The starting design was a helical minibinder of 93 residues that rested its fourth and fifth helices against the strands and neighbouring helices of its target, a DUF4428 domain-containing protein from Eubacteriales. All structures and outcomes described here were computed from models of the binding interface, and none was measured.

Target sequence: MAGNCDLCGEKLGFRKFHCQDGVVCKKCYAIVSNGFSETIAKKTLAELKKTYEANAVPIDLGEDGFVVTRKIKPFLLIDEQNKKFCISGNPTVSKEYSRPEIYHYDDLMAYMLVCDPELTPEELVHLKEDKKTVKVIKKLKVRLKIRGVGIKDIVVLSSPVRSSTFAFRKSYQLAMDIMRELNAIHEA

Starting binder sequence: GLAEEVKSLINEIIEASRRGDEEEALKAARKLFKLLIEYPEAREAAFEYLKTVSEEDIDRIMYIVMKLWPQNPANEVGSHHMVSVIFKAEEAQ

Predicted structure:
């Protein structure tokens, strides 16, 4: 049953989807079926190629490209010259679906620090400073709302750590550095 | 009650924003922040009401809230609670 996807050329797995004159992988099917909302069985490969080009998320560097002027690796790259930022810091998402996400400053609608368990910024500061009070922090992330896209998360800490550890303090500092950069983007 | 006051303030933010009266929208947001800071029940009321508010009006509220971000510690805490509630409401949909 091995063959190659007629849209992307990658080797087909067990899940494959037939159109009138070709076969596509699940990843391409997601693109050309408008998020699994349509079937492709009655469409030609030529029609699917047009849909693929229309729906595929482009890597858009713009006319001037992307000039990194500030960075918080691996989470956030900033181009102050072109007023763009990139949140390619979601490398824990499957690498085969991970693409650089580049947005203009004006696309940033909102952002906040999110913690599991739910703690206010003030409670997080006290927890960082008071090593006698120890909690298990399951997740620490910066959540963004991006115009036309929706909610995106920059996950800084995804595995539980005790709040008394260096790992927590480092993660908290990184999250606050990201918040500071987003504040600068918001106010520019 | 508290739930009715929260709903009224959210509606005031929406209506002032729709008519371009940014200053009145900001005043209403500051009042709402005080309730959200002091009363967890206000956060619950805001969450429940915001689930019924249109995406366009949510964006209006978010714009106003983010203008109050963050040189004033009280505004920073209030904005945090409001953005948190908005995100939770959007996630529930």
């Amino acid at each position: 049953m091995a063959g190659n996807c007629d849209l992307c050329g990658e080797k087909l797995g067990f899940r494959k989807f037939h159109c009138q004159d070709g076969v596509v992988c699940k990843k391409c099917y997601a693109i050309v079926s408008n998020g699994f909302s349509e079937t492709i069985a009655k469409k030609t490969l030529a029609e699917l190629k047009k849909t693929y080009e229309a729906n595929a998320v482009p890597i858009d560097l713009g006319e001037d490209g992307f000039v990194v002027t500030r960075k918080i690796k691996p989470f956030l790259l900033i181009d102050e010259q072109n007023k763009k930022f990139c949140i390619s810091g979601n490398p824990t998402v499957s690498k085969e679906y991970s693409r650089p996400e580049i947005y203009h400053y004006d696309d940033l609608m909102a952002y906040m620090l999110v913690c599991d368990p739910e703690l206010t910024p003030e409670e997080l500061v006290h927890l960082k400073e008071d090593k006698k009070t120890v909690k298990v922090i399951k997740k620490l992330k910066v959540r963004l709302k991006i115009r036309g896209v929706g909610i995106k998360d920059i996950v800084v800490l995804s595995s539980p750590v005790r709040s008394s550890t260096f790992a927590f303090r480092k993660s908290y500092q990184l999250a606050m550095d990201i918040m500071r950069e987003l504040n600068a983007i918001h106010e520019a | 009650g508290l739930a009715e006051e929260v709903k009224s303030l959210i509606n005031e933010i929406i209506e002032a924003s729709r008519r371009g009266d940014e200053e009145e929208a900001l005043k209403a947001a500051r009042k709402l922040f005080k309730l959200l800071i002091e009363y967890p029940e206000a956060r619950e009321a805001a969450f429940e009401y915001l689930k019924t508010v249109s995406e366009e009006d949510i964006d209006r509220i978010m714009y106003i809230v983010m203008k109050l971000w963050p040189q004033n510690p009280a505004n920073e805490v209030g904005s945090h609670h409001m953005v948190s509630v908005i995100f939770k409401a959007e996630e529930a949909q």

From helix 4, the binder's M62 lay against target A110, and its M66 against target A110, Y111 and H186, with a backbone hydrogen bond to H186. Binder W69 covered target Y111 and M179 and hydrogen-bonded to Y111 and N183. From helix 5, H80 met target P121, V83 and S84 met target M112, and F87 sat among target M112, R143, K145 and I151. Salt bridges joined binder D59 and E90 to target K145, binder K88 to target E118, and binder E91 to target R143. This design served as the current lead until a variant outranked it, and each variant was built on and compared with the lead of the moment.

The first variant, W69S+P70Q+H80V, ranked far lower than the start. It removed the binder's indole from target Y111, M179 and N183 and its imidazole from target P121, along with a proline that had only grazed target N183 and E187. The binder could no longer be placed reliably. Lost ring surface was a plausible cause, but no single swap could be blamed.

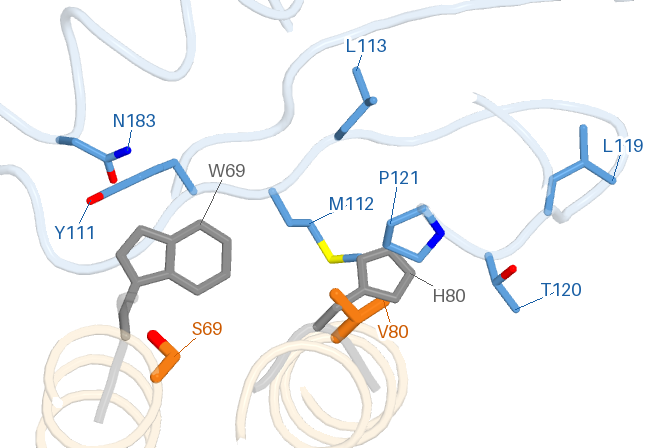
Binder swaps W69S and H80V near target Y111, N183 and P121, with old side chains in gray, new ones in orange and target residues in blue. Throughout, dashed lines are the polar contacts of just the one model drawn; a bond that most other predictions lack is treated as absent in the text.

M66L, made alone, brought a large predicted loss. Methionine had fitted against target A110, Y111 and H186, whereas the leucine variant had no dependable binding geometry. Since both residues are hydrophobic, the result suggested that this site depended on the reach or flexibility of an unbranched chain.

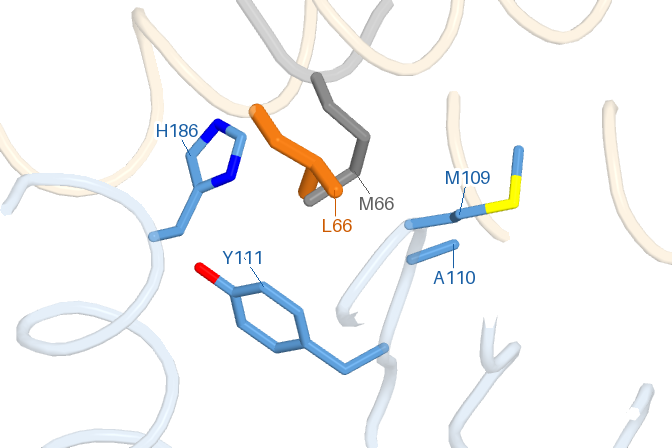
Binder swap M66L beside target M109, A110, Y111 and H186.

With M66F+W69K+F87I, predicted affinity was much lower. The swaps put a rigid ring where methionine had met target A110 and H186, a charge where tryptophan had covered target Y111, and a smaller branched residue where phenylalanine had met target M112 and I151. The model was too uncertain to show new contacts, and the effects could not be separated.

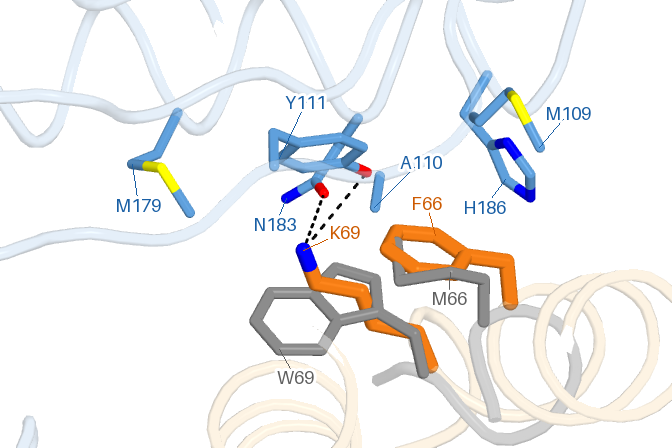
Binder swaps M66F and W69K with target A110, Y111, M179, N183 and H186.

M66H+V83M+K88R was predicted to destabilize the complex greatly, and the binder shifted on the target. Of the methionine's partners, binder H66 kept only target Y111. Binder M83 still met target M112, but R88 found no steady partner to replace the salt bridge to target E118. Elsewhere, binder W69 lost its hold on target Y111 and N183, while F87 picked up target A110 and Y111. The disturbance thus spread well beyond the swapped positions.

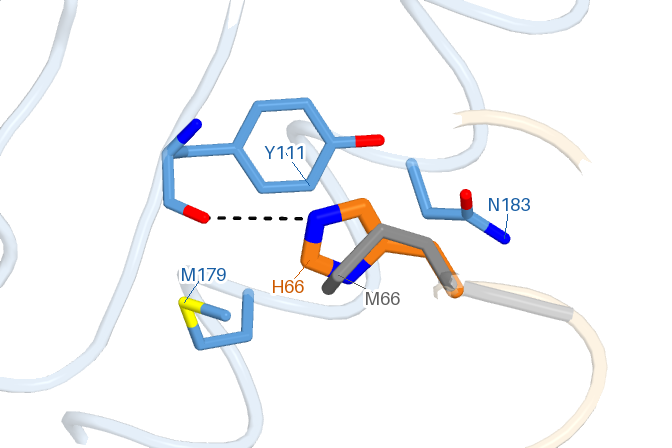
Binder swap M66H with target Y111, M179 and N183, the old binder laid onto the new pose.

The single swap F87V was expected to hurt badly. Phenylalanine had spanned target M112, R143, K145 and I151, and with valine no trustworthy arrangement emerged. Arginine and lysine carry long hydrocarbon stems beneath their charges, so these target residues together can offer a broad nonpolar bed, which valine was probably too small to fill.

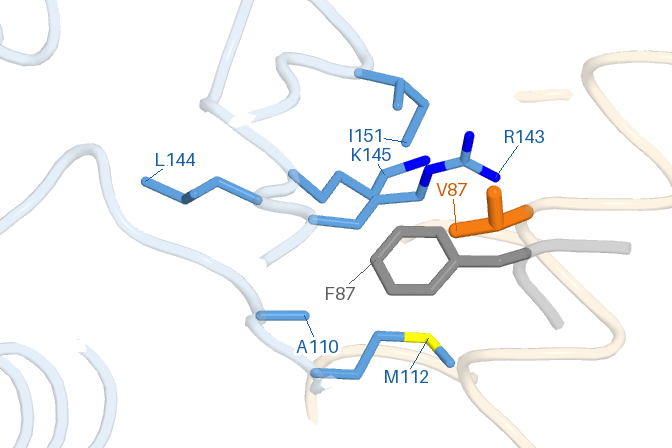
Binder swap F87V among target M112, R143, K145 and I151.

E90N ranked lower than the current lead. The binder's salt bridge to target K145 gave way to a contact between asparagine and target I151, and binder F87 additionally reached target A110. A short, polar amide presumably offered too little against an isoleucine to repay the lost charge pair.

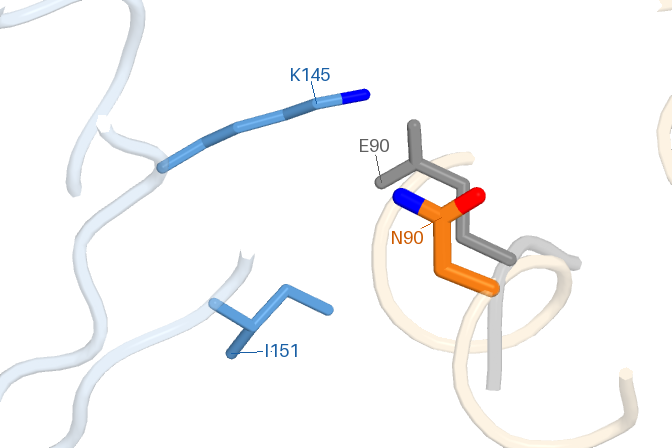
Binder swap E90N beside target K145 and I151.

For M66Q, the predicted loss was large. Nothing reliable could be said about what replaced the contacts with target A110, Y111 and H186, because the binder's placement was uncertain. Glutamine roughly keeps methionine's length but is polar, while leucine had kept the nonpolar character in a different shape. Together they suggested that the position needed both properties.

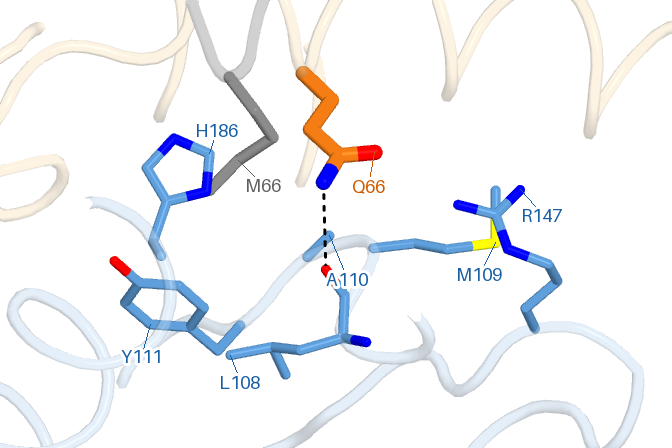
Binder swap M66Q with target M109, A110, Y111 and H186.

Predicted affinity fell with K88H. The binder's lysine had formed a salt bridge with E118 in a target loop, which histidine only brushed. Being shorter and mostly uncharged at neutral pH, histidine was probably unable to sustain the pairing.

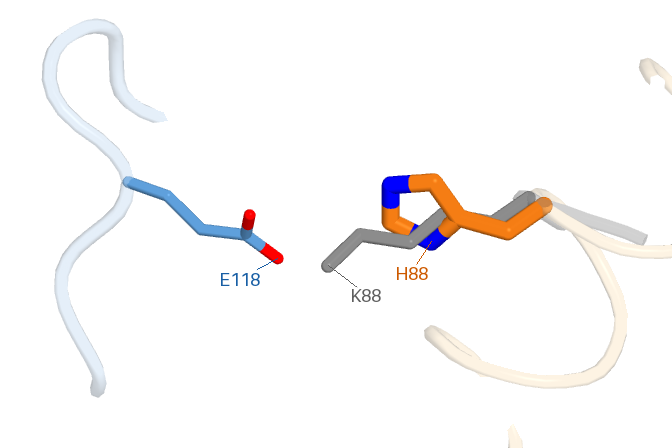
Binder swap K88H opposite target E118.

M66L+W69N+K88N ranked far below the current lead, which was still the starting design. The variant altered the residue against target A110 and H186, removed the ring over target Y111 and M179, and took away the charge facing target E118. It yielded no credible bound model. M66L alone had already caused a large predicted loss, so little could be learned about either asparagine.

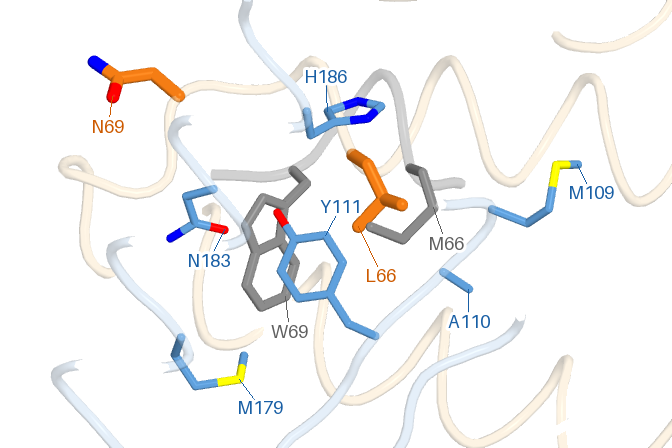
Binder swaps M66L and W69N near target A110, Y111, M179, N183 and H186.

V83K produced a predicted gain. Like valine, the binder's lysine lay against target M112, and it also hydrogen-bonded to the backbone of target Y111. Binder H80 gained contact with target M112, although W69 lost its hydrogen bond to target Y111 and its contact with M179. The longer side chain may have reached the target strand more effectively, through its hydrocarbon stem, its amine or both. This variant became the current lead.

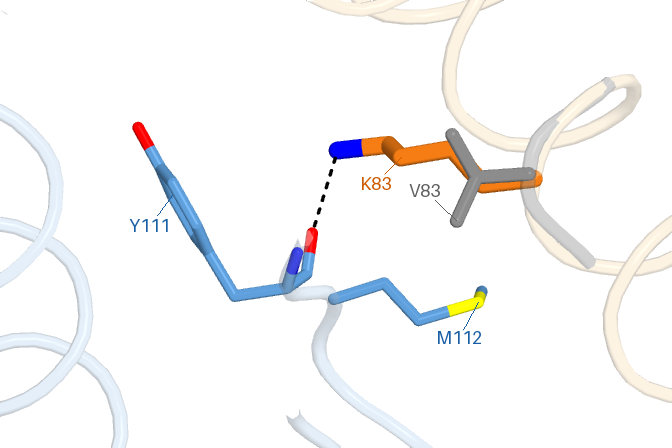
Binder swap V83K beside target Y111 and M112.

Built on that lead, V77A+F87V+E90K was predicted to be strongly destabilizing. Binder V77 had made only glancing contact with target E122, but F87 had filled the patch around target M112 and I151, and E90 had paired with target K145. The new complex could not be modelled with confidence. F87V had been very costly by itself, and a lysine facing target K145 may have added repulsion.

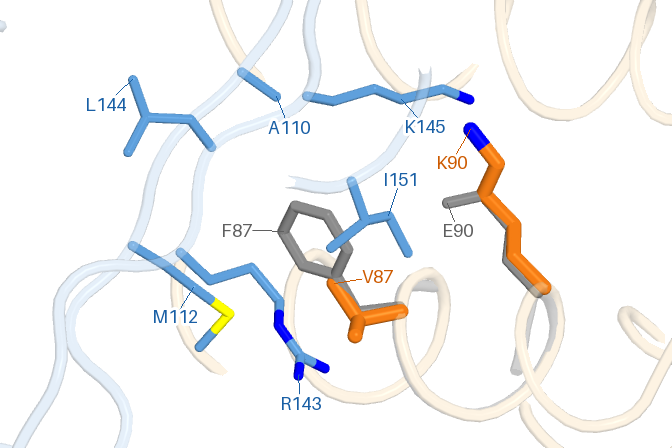
Binder swaps F87V and E90K with target M112, R143, K145 and I151, the variant laid onto the earlier design's pose.

H80F left predicted affinity essentially unchanged. The binder's histidine had touched target M112 and P121, and phenylalanine extended this to the target's loop residues L119 and T120, while binder W69 lost its hydrogen bond to target N183. These changes may have offset one another. Either ring appeared acceptable, and histidine was retained.

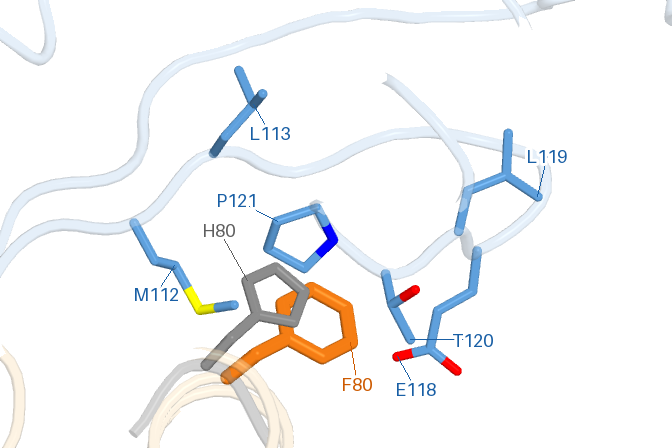
Binder swap H80F against target M112, L119, T120 and P121.

D59N ranked about level with the current lead and was not carried forward. The binder residue stayed against target M109, and its salt bridge to target K145 became a hydrogen bond. The bond from binder W69 to target N183 again disappeared. A neutral polar partner for the target's lysine seemed sufficient here, at least while binder E90 supplied a negative charge nearby.

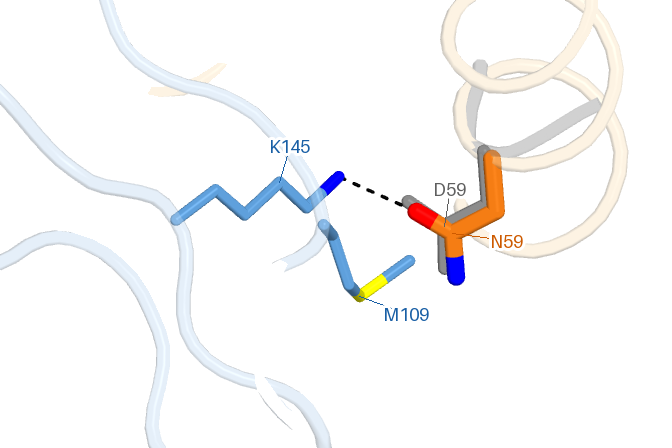
Binder swap D59N beside target M109 and K145.

The combination M62I+P70R+E90I was expected to help. Binder I62 lay against target M109 and K145, where methionine had met A110. Proline had only skimmed target H186 and E187, whereas R70 ran along target N183 and E187 and formed a salt bridge with the latter. Binder I90 exchanged the salt bridge to target K145 for nonpolar contact with K145 and I151. Elsewhere, binder F87 gained target A110, while the hydrogen bonds from M66 to target H186 and from W69 to target N183 were lost.

The new charge pair was one plausible contributor, and isoleucine may have suited the surface around target I151 better than asparagine had. None of the swaps was tested alone, however, so the credit belonged to the set, and all three passed into the current lead.

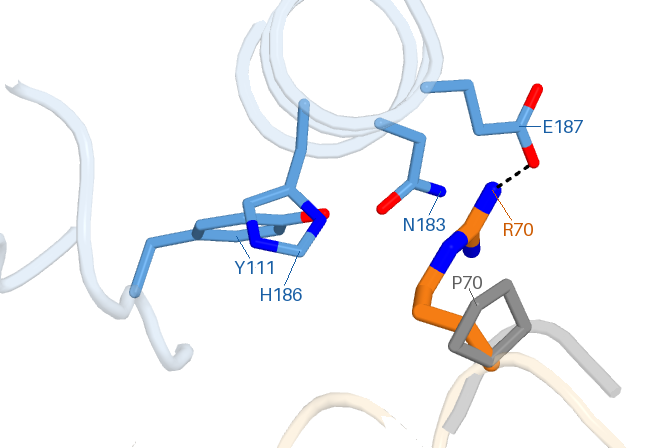
Binder swap P70R with target Y111, N183, H186 and E187.

F87Y resulted in a predicted loss. The binder's ring stayed against target M112, R143, L144, K145 and I151, and tyrosine added hydrogen bonds to the target backbone at A110, R143 and K145, though its nonpolar contact with A110 lapsed. The contacts alone did not explain the lower rank. One possibility was that stripping water from the hydroxyl cost more than the new bonds returned.

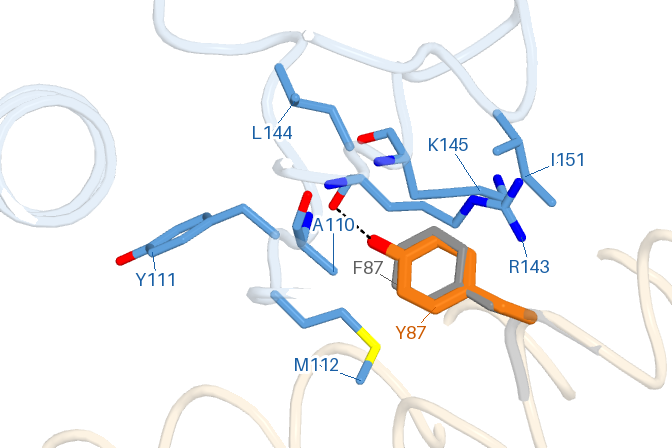
Binder swap F87Y among target A110, M112, R143, L144, K145 and I151.

K83L was predicted to stabilize the complex, and it became the current lead. Leucine kept the contact with target M112 but gave up the hydrogen bond to the backbone of target Y111. Binder R70 also lay less closely on target E187, while keeping its salt bridge, and F87 drew away from target A110. A simple inventory of contacts would not have anticipated this gain. Lysine's hydrogen bond was evidently dispensable, and its earlier advantage over valine may have come from a longer nonpolar reach toward target M112, which leucine could supply without bringing a charge into the interface.

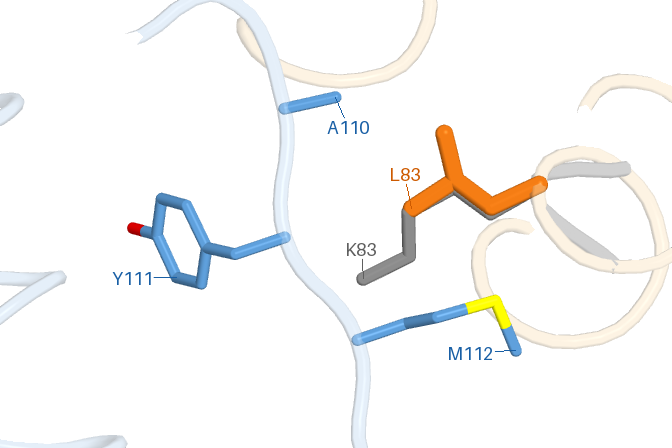
Binder swap K83L beside target A110, Y111 and M112.

H80S+K88L+I90W ranked much lower than the current lead. It withdrew the binder's ring from target M112, T120 and P121, removed the charge paired with target E118, and introduced a bulky indole where isoleucine had met target K145 and I151. With no reliable placement of the binder, lost contact could not be distinguished from crowding.

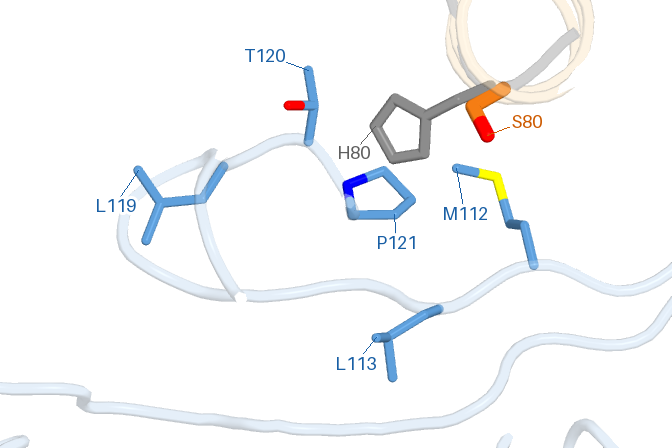
Binder swap H80S near target M112, L119, T120 and P121, the variant laid onto the earlier design's pose.

The best design overall was therefore the K83L variant, which differed from the start by M62I+P70R+V83L+E90I. It ranked far higher than the starting design, and its interface was predicted with confidence.

Final binder sequence: GLAEEVKSLINEIIEASRRGDEEEALKAARKLFKLLIEYPEAREAAFEYLKTVSEEDIDRIIYIVMKLWRQNPANEVGSHHMLSVIFKAIEAQ

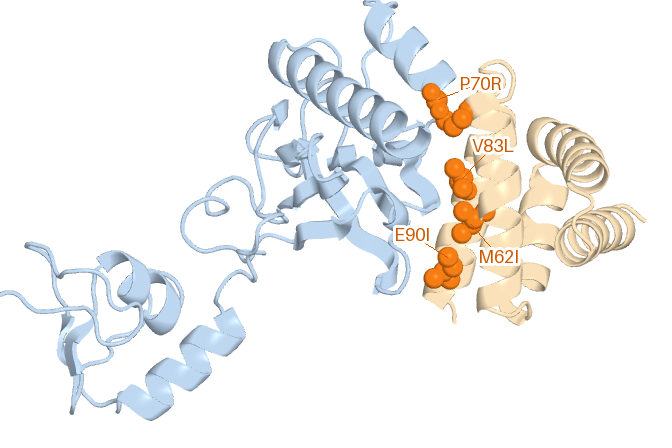
The whole final complex, with the target in pale blue, the binder in pale orange and the side chains that differ from the start as orange spheres.

Taken together, the predictions favored a closely fitted nonpolar core over the target's strands. The clearest requirements on the binder were methionine at 66, against target A110, Y111 and H186, and phenylalanine at 87, among target M112, R143, K145 and I151. At binder position 83, facing target M112, lysine outranked valine and leucine in turn outranked lysine. Tryptophan at 69, over target Y111 and M179, and a ring at 80, against target P121, also appeared worth keeping, although they were removed only alongside other swaps.

Around that core, the predictions favored binder K88 opposite target E118 and, as a set, R70 opposite target E187 with I62 and I90 against target K145. Binder position 59 accepted aspartate or asparagine. The changes to avoid in the binder were leucine or glutamine at 66, valine or tyrosine at 87, histidine at 88 and asparagine at 90. On this target, additional hydrogen bonds were a poorer guide to predicted affinity than the shape and nonpolar character of the central side chains.